# Reading an Antibody Interface on a DUF4329 Domain, One Edit at a Time

The surface covered here is a patch of strands and loops, with a little helix at its edge. Greasy side chains lie beside small polar ones, and several lysines and arginines add positive charge. The target is a DUF4329 domain-containing protein from Dehalococcoides mccartyi; the binder is an antibody Fv, made of a heavy (VH) and a light (VL) variable domain. Both the structures and the binding outcomes below are computed predictions; nothing here was measured.

Target sequence: MEREIGVLICKSHQGRLSAGPPAHGDRDSVKVPVKCPAGTDPVALWHTHPSGSLRLSSTDVQTGKDHQIPYICVSNGKKGSTRCYKIKRD

Starting binder: VH: EVKLQESGGGLVQPGGSMKLSCVASGFTFSDNGMSWVRQSPEKGLEWVAEIDTEEMDYATHYAESVKGKFIISRDDSKSRLYLQMNSLRAEDTGIYYCVLETTDEDGKTYWGQGTSVTVSS VL: DIQLTQSPAFMAASPGEKVTITCSVSSSLGLLYLHWYQQKSETSPKPWIYGNSNLESGVPVRFSGSGSGTSYSLTISSMEAEDAATYYCQQYFLPQWTFGGGTKLEIK

Predicted structure:
Amino acid sequence: MEREIGVLICKSHQGRLSAGPPAHGDRDSVKVPVKCPAGTDPVALWHTHPSGSLRLSSTDVQTGKDHQIPYICVSNGKKGSTRCYKIKRD
Amino acid sequence: EVKLQESGGGLVQPGGSMKLSCVASGFTFSDNGMSWVRQSPEKGLEWVAEIDTEEMDYATHYAESVKGKFIISRDDSKSRLYLQMNSLRAEDTGIYYCVLETTDEDGKTYWGQGTSVTVSS
Amino acid sequence: DIQLTQSPAFMAASPGEKVTITCSVSSSLGLLYLHWYQQKSETSPKPWIYGNSNLESGVPVRFSGSGSGTSYSLTISSMEAEDAATYYCQQYFLPQWTFGGGTKLEIK
């Protein structure tokens, strides 16, 4: 499967991390609902790049800004490598 | 062939400063973020800092243990990574490695041979 | 905060023995992968197993990696003298690399 998969990572006020259900997109994008369970806040939007690249796209950056998500993380599903980027808020 | 070579380590007194350097070759240095990882008998392997590419505004991140003391930097024109270490203490003693994880589809991790830093009175 | 706890910290094994080293992760996140490094005296760590279970090039097939969620292991099906080393697990999460404390494995 060469489609992007995305997951929202949430954090409780006690610091516990959790992951929401995976969302499946197309080859170049995925739309992940940005809604964390009550008592938690979004920390990271995490998705795969079917190309294998860990580089962040301009679309990824804009999504993080639009939803005030502190980090965008990208995974290479072939090798299991992951990189997270801190998103600056303006 | 990716090659990473650290230098600049040695003996330093507590409270002193030292600057480490890493010379990189065999890949496009400016396209890749770079990191420092250190190792000591007491703490094992410990990530120290990372610096991203110009595209990401050279964003830096530091381990809490070194924040405010160490400054990571890079010179893309010379393919060099640096670590300025200030206010050194005994717990900063260890071997310091220059590390690359490539962001292309091959996704490989490369380590230098390390440079030894000893903080002792 | 992700914390990795390796067990045991030290062990010794006779040639031919099965060895299992474990790494526990404090939180399970769906897209995280666990990596293993082998380090011998006076050398830098070598990537050994990546993405939970994939052997790096040149790693003998007697090594395997397994696990998911919060529990992972490195297994040597039959110990050989050259396998004596320190093994580290590692995971990346926001923005840092986190390492286990290491497992020193010696030959009896």

Numbering runs sequentially along each chain as shown. In the starting model, VH Asp52 and Asp57 form salt bridges with target Arg83 and Lys88. VL Leu29, Leu31 and Phe93 rest against a greasy area that includes target Leu17 and Trp46. Each step edits the baseline, meaning the best design so far, and the baseline changes only when an edit is predicted to do better. Try to guess each outcome before reading on.

## 1. VH E105D

Glu105 sits in CDR-H3, making only slight contact with target Ser51, Gly52, Asn76 and Lys79. The edit keeps the negative charge but shortens the side chain.

Predicted binding to the target after E105D: unchanged, tentatively. The baseline stays. Asp105 has no lasting target contact, and the backbone hydrogen bond from neighboring Asp106 to target Lys79 disappears. Glu105 had little contact to lose, which may be why the edit costs so little.

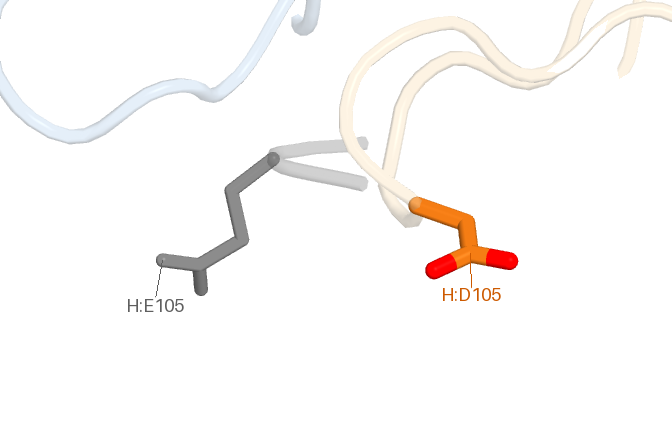
VH E105D, with the earlier binder laid onto the new pose; no target residue is close enough to be drawn. In every panel, a dashed line is a polar contact in that particular model; a bond that most other predictions lack is treated as absent in the text.

## 2. VL L29M and G51T

Leu29, in CDR-L1, sits against target Leu17 and Ser18. Gly51, in CDR-L2, lightly meets target Lys79 and Gly80. Methionine is a flexible greasy replacement; threonine adds a branched, polar side chain.

Once L29M and G51T are introduced, the modelled interaction between this binder and the target weakens. The baseline stays. The variant's placement is too uncertain to read new contacts, so they cannot explain the result, nor can the two edits be told apart.

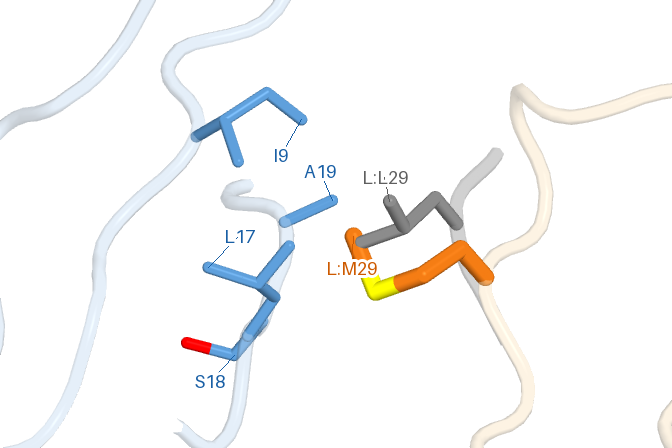
VL L29M near target Ile9, Leu17, Ser18 and Ala19.

## 3. VH G33D

Gly33, in CDR-H1, makes a glancing contact with target Arg83. Aspartate brings a negative charge to that arginine.

Relative to the baseline, G33D is predicted to leave complex formation with the target about the same. The baseline stays. Asp33 does form a salt bridge with Arg83, but VH Asp52 already pairs with that residue, so a second acid may add little.

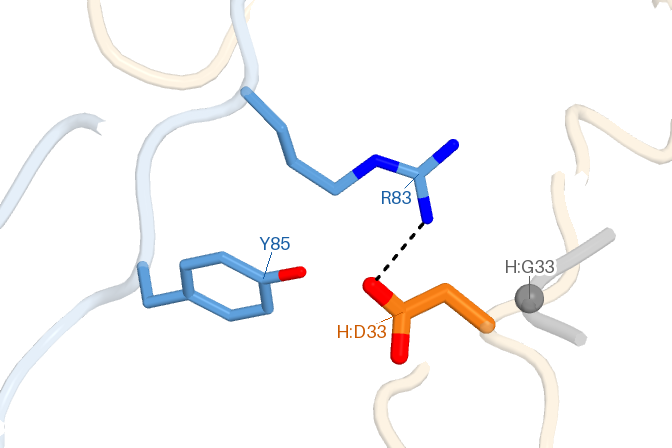
VH G33D beside target Arg83 and Tyr85.

## 4. VH D57W

Asp57, in CDR-H2, holds a salt bridge with target Lys88. Tryptophan gives up that charge pair for a large aromatic surface.

Predicted binding to the target after D57W: improved, tentatively. This design becomes the baseline. Trp57 now lies against Lys88. The likely reason is that its broad ring system covers the lysine's long side chain well enough to outweigh the lost charge pair.

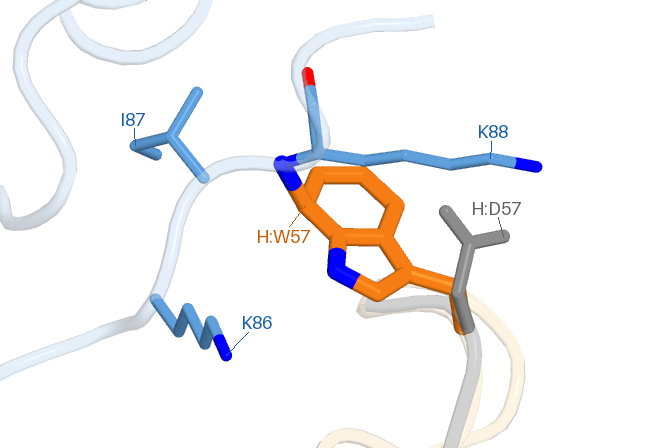
VH D57W near target Lys86, Ile87 and Lys88, with the earlier binder laid onto the new pose.

## 5. VH G107V and VL N54H

Gly107, in CDR-H3, only brushes target Lys79. Asn54, in CDR-L2, has no lasting target contact. The edits add a compact greasy side chain and an aromatic, polar one.

Once G107V and N54H are introduced, the interaction between this binder and the target is predicted to strengthen. Both edits carry forward into the new baseline. Val107 meets target Leu54, Asn76 and Ser81, and its backbone hydrogen-bonds to Lys79. His54 touches Lys78 only lightly. Valine's added greasy surface probably helps, but the edits came together, so the gain cannot be assigned to either.

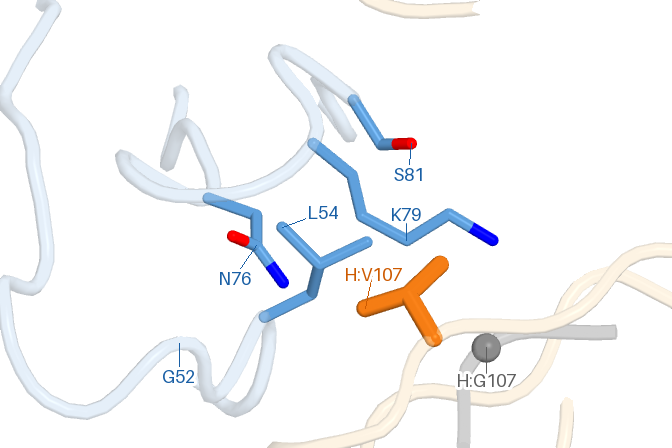
VH G107V near target Gly52, Leu54, Asn76, Lys79 and Ser81.

## 6. VL F93L

Phe93, in CDR-L3, rests against target Leu17 in the current baseline. Leucine is smaller and lacks the ring, but it is still greasy.

Relative to the baseline, F93L seems, in the prediction, to leave complex formation with the target unaffected. The baseline stays. Leu93 keeps the contact with Leu17, which suggests that a greasy side chain is enough here, aromatic or not.

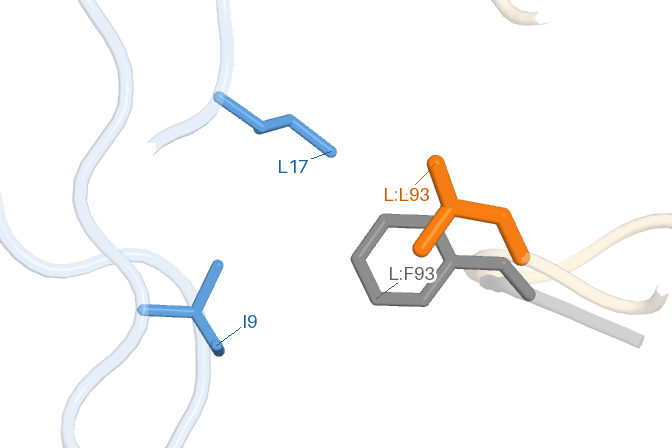
VL F93L facing target Ile9 and Leu17.

## 7. VH W57D and T103D

Trp57 covers target Lys65, Ile87 and Lys88; this edit restores the starting aspartate. Thr103, in CDR-H3, pairs backbone to backbone with target Leu54 and also rests against it. It hydrogen-bonds to Arg55, and its backbone does so to Ser53.

Predicted binding to the target after W57D and T103D: much reduced, tentatively. The baseline stays. Asp103 keeps the backbone pairing with Leu54 and gains salt bridges with Arg55 and Arg83, while Asp57 touches only Lys88. Losing tryptophan's broad contact probably contributes, in keeping with step 4, but the share due to T103D is unknown.

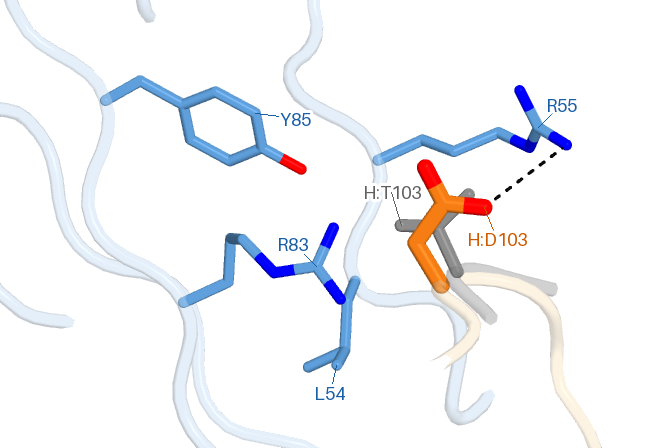
VH T103D near target Leu54, Arg55, Arg83 and Tyr85.

## 8. VH M56R

Met56, in CDR-H2, sits against target Leu56 and Tyr85. Arginine is longer and positively charged.

Once M56R is introduced, the predicted interaction between this binder and the target weakens. The baseline stays. Arg56 still meets Tyr85, and its side chain hydrogen-bonds to the backbone of Lys86, but contact with Leu56 is gone. A positive charge is probably unwelcome so close to the target's own lysines.

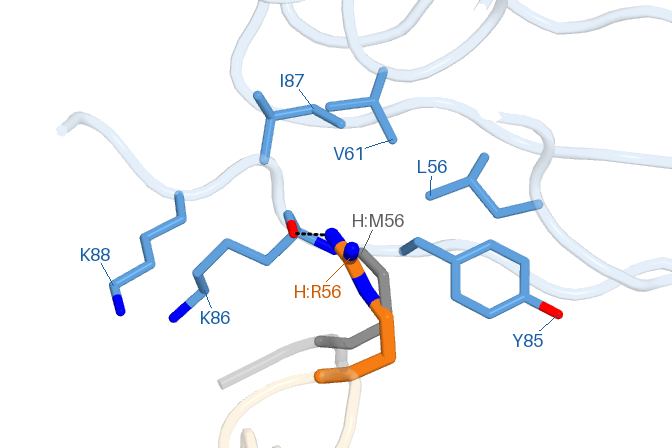
VH M56R among target Leu56, Val61, Tyr85, Lys86, Ile87 and Lys88.

## 9. VL L32F

Leu32, in CDR-L1, has no lasting target contact in the current baseline, although it met Trp46 in the starting model. Phenylalanine is also greasy, but larger and aromatic.

Relative to the baseline, L32F is predicted to favor complex formation with the target strongly. It becomes the new baseline. Phe32 reaches target Ile9, Thr82 and Cys84, probably because its larger ring fills space that leucine leaves open. Contacts shift elsewhere too: VH Ala59 now meets Lys86, while VL Tyr50 loses Lys79.

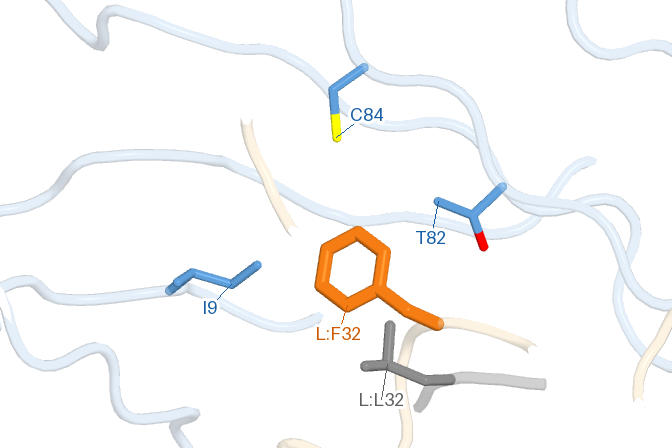
VL L32F against target Ile9, Thr82 and Cys84.

## 10. VL L94W

Leu94, in CDR-L3, rests against target Val43, Tyr71 and Cys84. Tryptophan offers much more aromatic surface.

Predicted binding to the target after L94W: about unchanged, tentatively. The baseline stays. Trp94 keeps all three contacts and adds Ile9, Leu17 and Ala44. However, VH Trp57 loses Val61, VH His61 loses Lys86 and VL Phe32 loses Ile9, so gains and losses may roughly cancel.

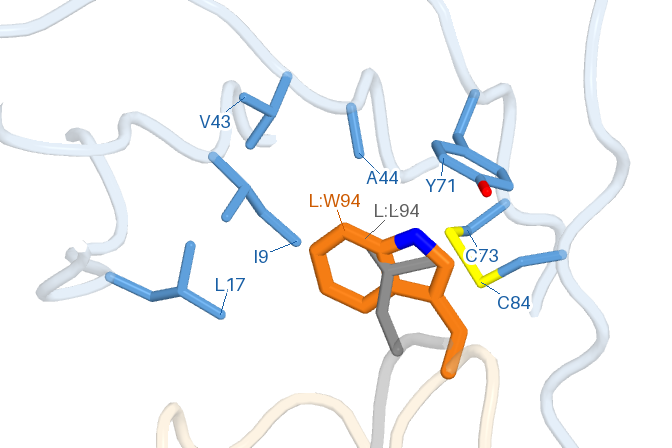
VL L94W near target Ile9, Leu17, Val43, Ala44, Tyr71, Cys73 and Cys84.

## 11. VH E101Y and VL L31K

Glu101, in CDR-H3, lightly meets target Arg83. Leu31, in CDR-L1, sits among target Val7, Ile9 and Trp46, and its backbone hydrogen-bonds to Trp46 and Thr82. The edits swap an acid for an aromatic residue and a greasy residue for a positive one.

Once E101Y and L31K are introduced, the interaction between this binder and the target is predicted to weaken greatly. The baseline stays. The new contacts cannot be read reliably. Placing lysine's charge among greasy residues is a plausible cause, but E101Y may contribute.

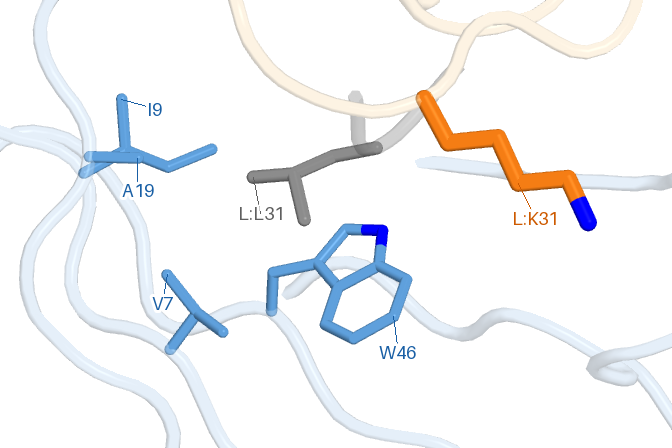
VL L31K near target Val7, Ile9, Ala19 and Trp46, with the variant laid onto the earlier design's pose.

## 12. VH E55P and VL G51I

Glu55, in CDR-H2, has no lasting target contact, and Gly51, in CDR-L2, meets target Gly80 only slightly. Proline stiffens the backbone; isoleucine adds a bulky greasy side chain.

Relative to the baseline, E55P and G51I seem, in the prediction, to disfavor complex formation with the target strongly. The baseline stays. With no dependable placement for the variant, the contacts do not explain the loss, and neither edit can be singled out.

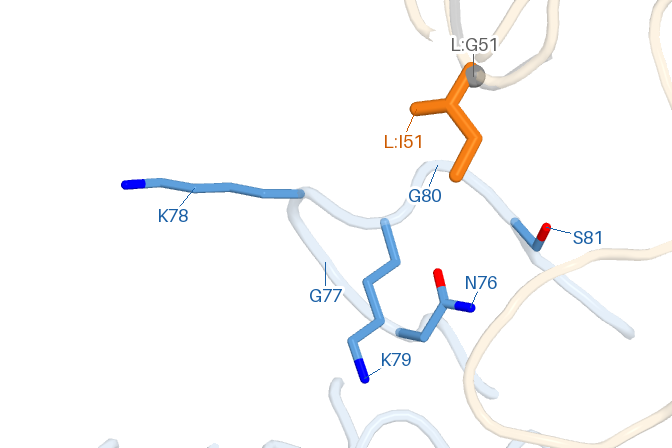
VL G51I near target Asn76 through Ser81, with the variant laid onto the earlier design's pose.

## 13. VH T103S and VL Y33F

Thr103 pairs backbone to backbone with target Leu54, sits against Leu54 and Arg83, and uses its backbone to hydrogen-bond to Ser53. Tyr33, in CDR-L1, hydrogen-bonds to Ser75 and to the backbone of Gly77, and covers Gly80, Ser81 and Thr82. Serine drops a methyl group; phenylalanine drops a hydroxyl.

Predicted binding to the target after T103S and Y33F: unchanged, tentatively. The baseline stays. Ser103 keeps the backbone pairing and hydrogen-bonds to Arg83. Phe33 loses both hydrogen bonds but still covers Gly80 and Ser81, so the retained ring may be what matters most there.

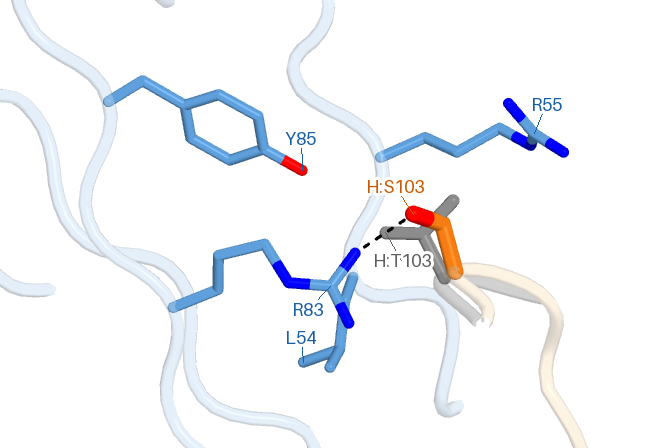
VH T103S near target Leu54, Arg55, Arg83 and Tyr85.

## 14. VH E105L and VL Y33G

Glu105 now rests against target Gly52 and Ser53. Tyr33 has the contacts described in step 13. Leucine removes a charge; glycine removes an entire side chain.

Once E105L and Y33G are introduced, the modelled interaction between this binder and the target weakens greatly. The baseline stays. Leu105 makes only slight contacts, and Gly33 keeps just a backbone pairing with Gly80. Losing the tyrosine ring is a likely contributor, though E105L is not ruled out.

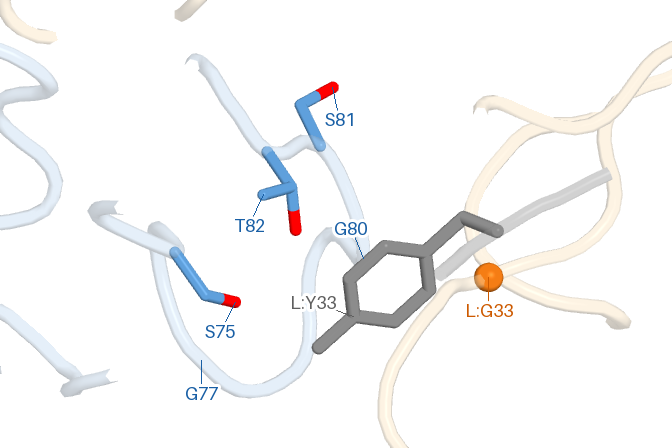
VL Y33G near target Ser75, Gly77, Gly80, Ser81 and Thr82.

## 15. VH D52E and VL Y33I

Asp52, in CDR-H2, forms a salt bridge with target Arg83, and Tyr33 is as before. Glutamate lengthens the acid; isoleucine is greasy but has no ring.

Relative to the baseline, D52E and Y33I are predicted to disfavor complex formation with the target. The baseline stays. Glu52 keeps the salt bridge and adds contact with Tyr85, whereas Ile33 touches only Gly80. That points toward the missing ring, without proving it.

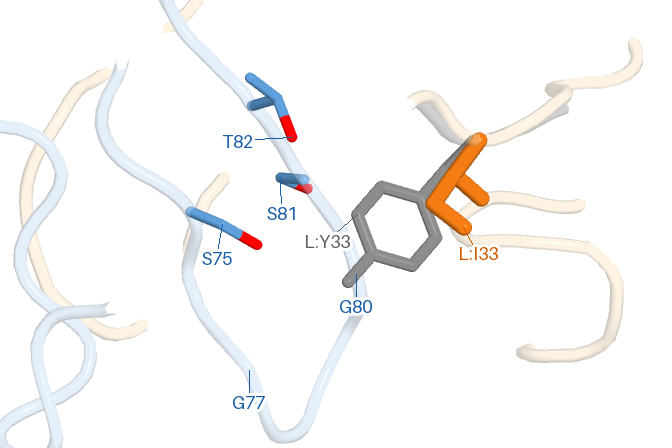
VL Y33I near target Ser75, Gly77, Gly80, Ser81 and Thr82.

## 16. VL L94S

Leu94 again starts against target Val43, Tyr71 and Cys84. Serine is small and polar.

Predicted binding to the target after L94S: reduced, tentatively. The baseline stays. Ser94 keeps only Cys84, and new contacts from VL Tyr92 to Thr82 and Arg83 do not make up for it. Serine is probably too small and polar for this greasy spot.

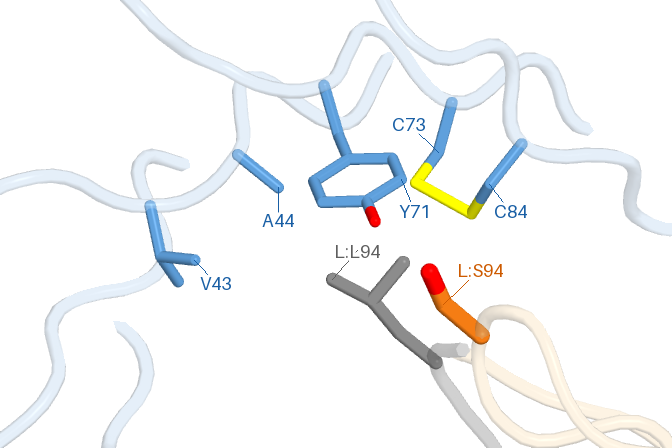
VL L94S near target Val43, Ala44, Tyr71, Cys73 and Cys84.

## The final design

The best design is the baseline set in step 9. It carries VH D57W and G107V with VL N54H and L32F, and is predicted to bind far better than the start.

Final binder: VH: EVKLQESGGGLVQPGGSMKLSCVASGFTFSDNGMSWVRQSPEKGLEWVAEIDTEEMWYATHYAESVKGKFIISRDDSKSRLYLQMNSLRAEDTGIYYCVLETTDEDVKTYWGQGTSVTVSS VL: DIQLTQSPAFMAASPGEKVTITCSVSSSLGLFYLHWYQQKSETSPKPWIYGNSHLESGVPVRFSGSGSGTSYSLTISSMEAEDAATYYCQQYFLPQWTFGGGTKLEIK

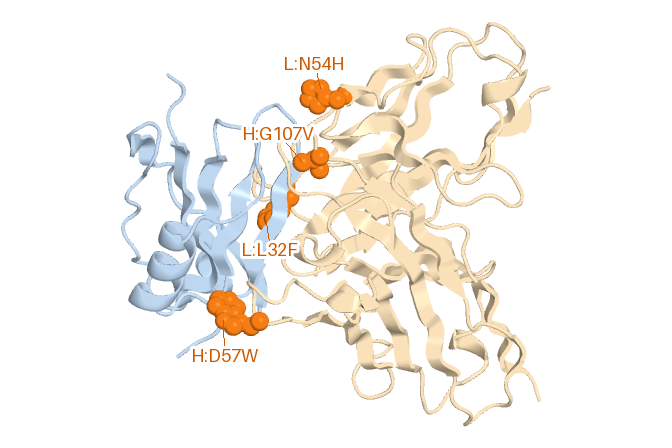
The whole final complex, with the target pale blue, the binder pale orange and the side chains that differ from the start shown as orange spheres.

## What this target wants from a binder

The predictions favor a greasy light-chain surface against target Ile9, Leu17, Val43, Trp46, Tyr71 and Cys84. VL position 32 rewards phenylalanine over leucine. Position 94 accepts leucine or tryptophan but not serine, and position 93 accepts phenylalanine or leucine. Leucine suits position 31; lysine there looks risky, though it was tested only alongside E101Y.

At VL position 33, an aromatic ring seems to matter more than the hydroxyl: phenylalanine holds up, while isoleucine and glycine appear only in weaker designs. Each had a partner edit, so this remains an inference.

On the heavy chain, a broad tryptophan at position 57 suits Lys65, Ile87 and Lys88, and methionine at 56 is preferred to arginine. Valine at 107 is promising but unproven alone. Position 103 contributes backbone pairing with Leu54 and tolerates serine. An acid at 52 pairs with Arg83, but extra acids near the target's arginines bring no predicted gain at position 33, or at 103 in combination.

Avoid positive charge near the target's lysines, and avoid trading greasy contacts for small or polar ones. Be wary of replacing VL Gly51: threonine and isoleucine both appear in weaker designs, though never alone.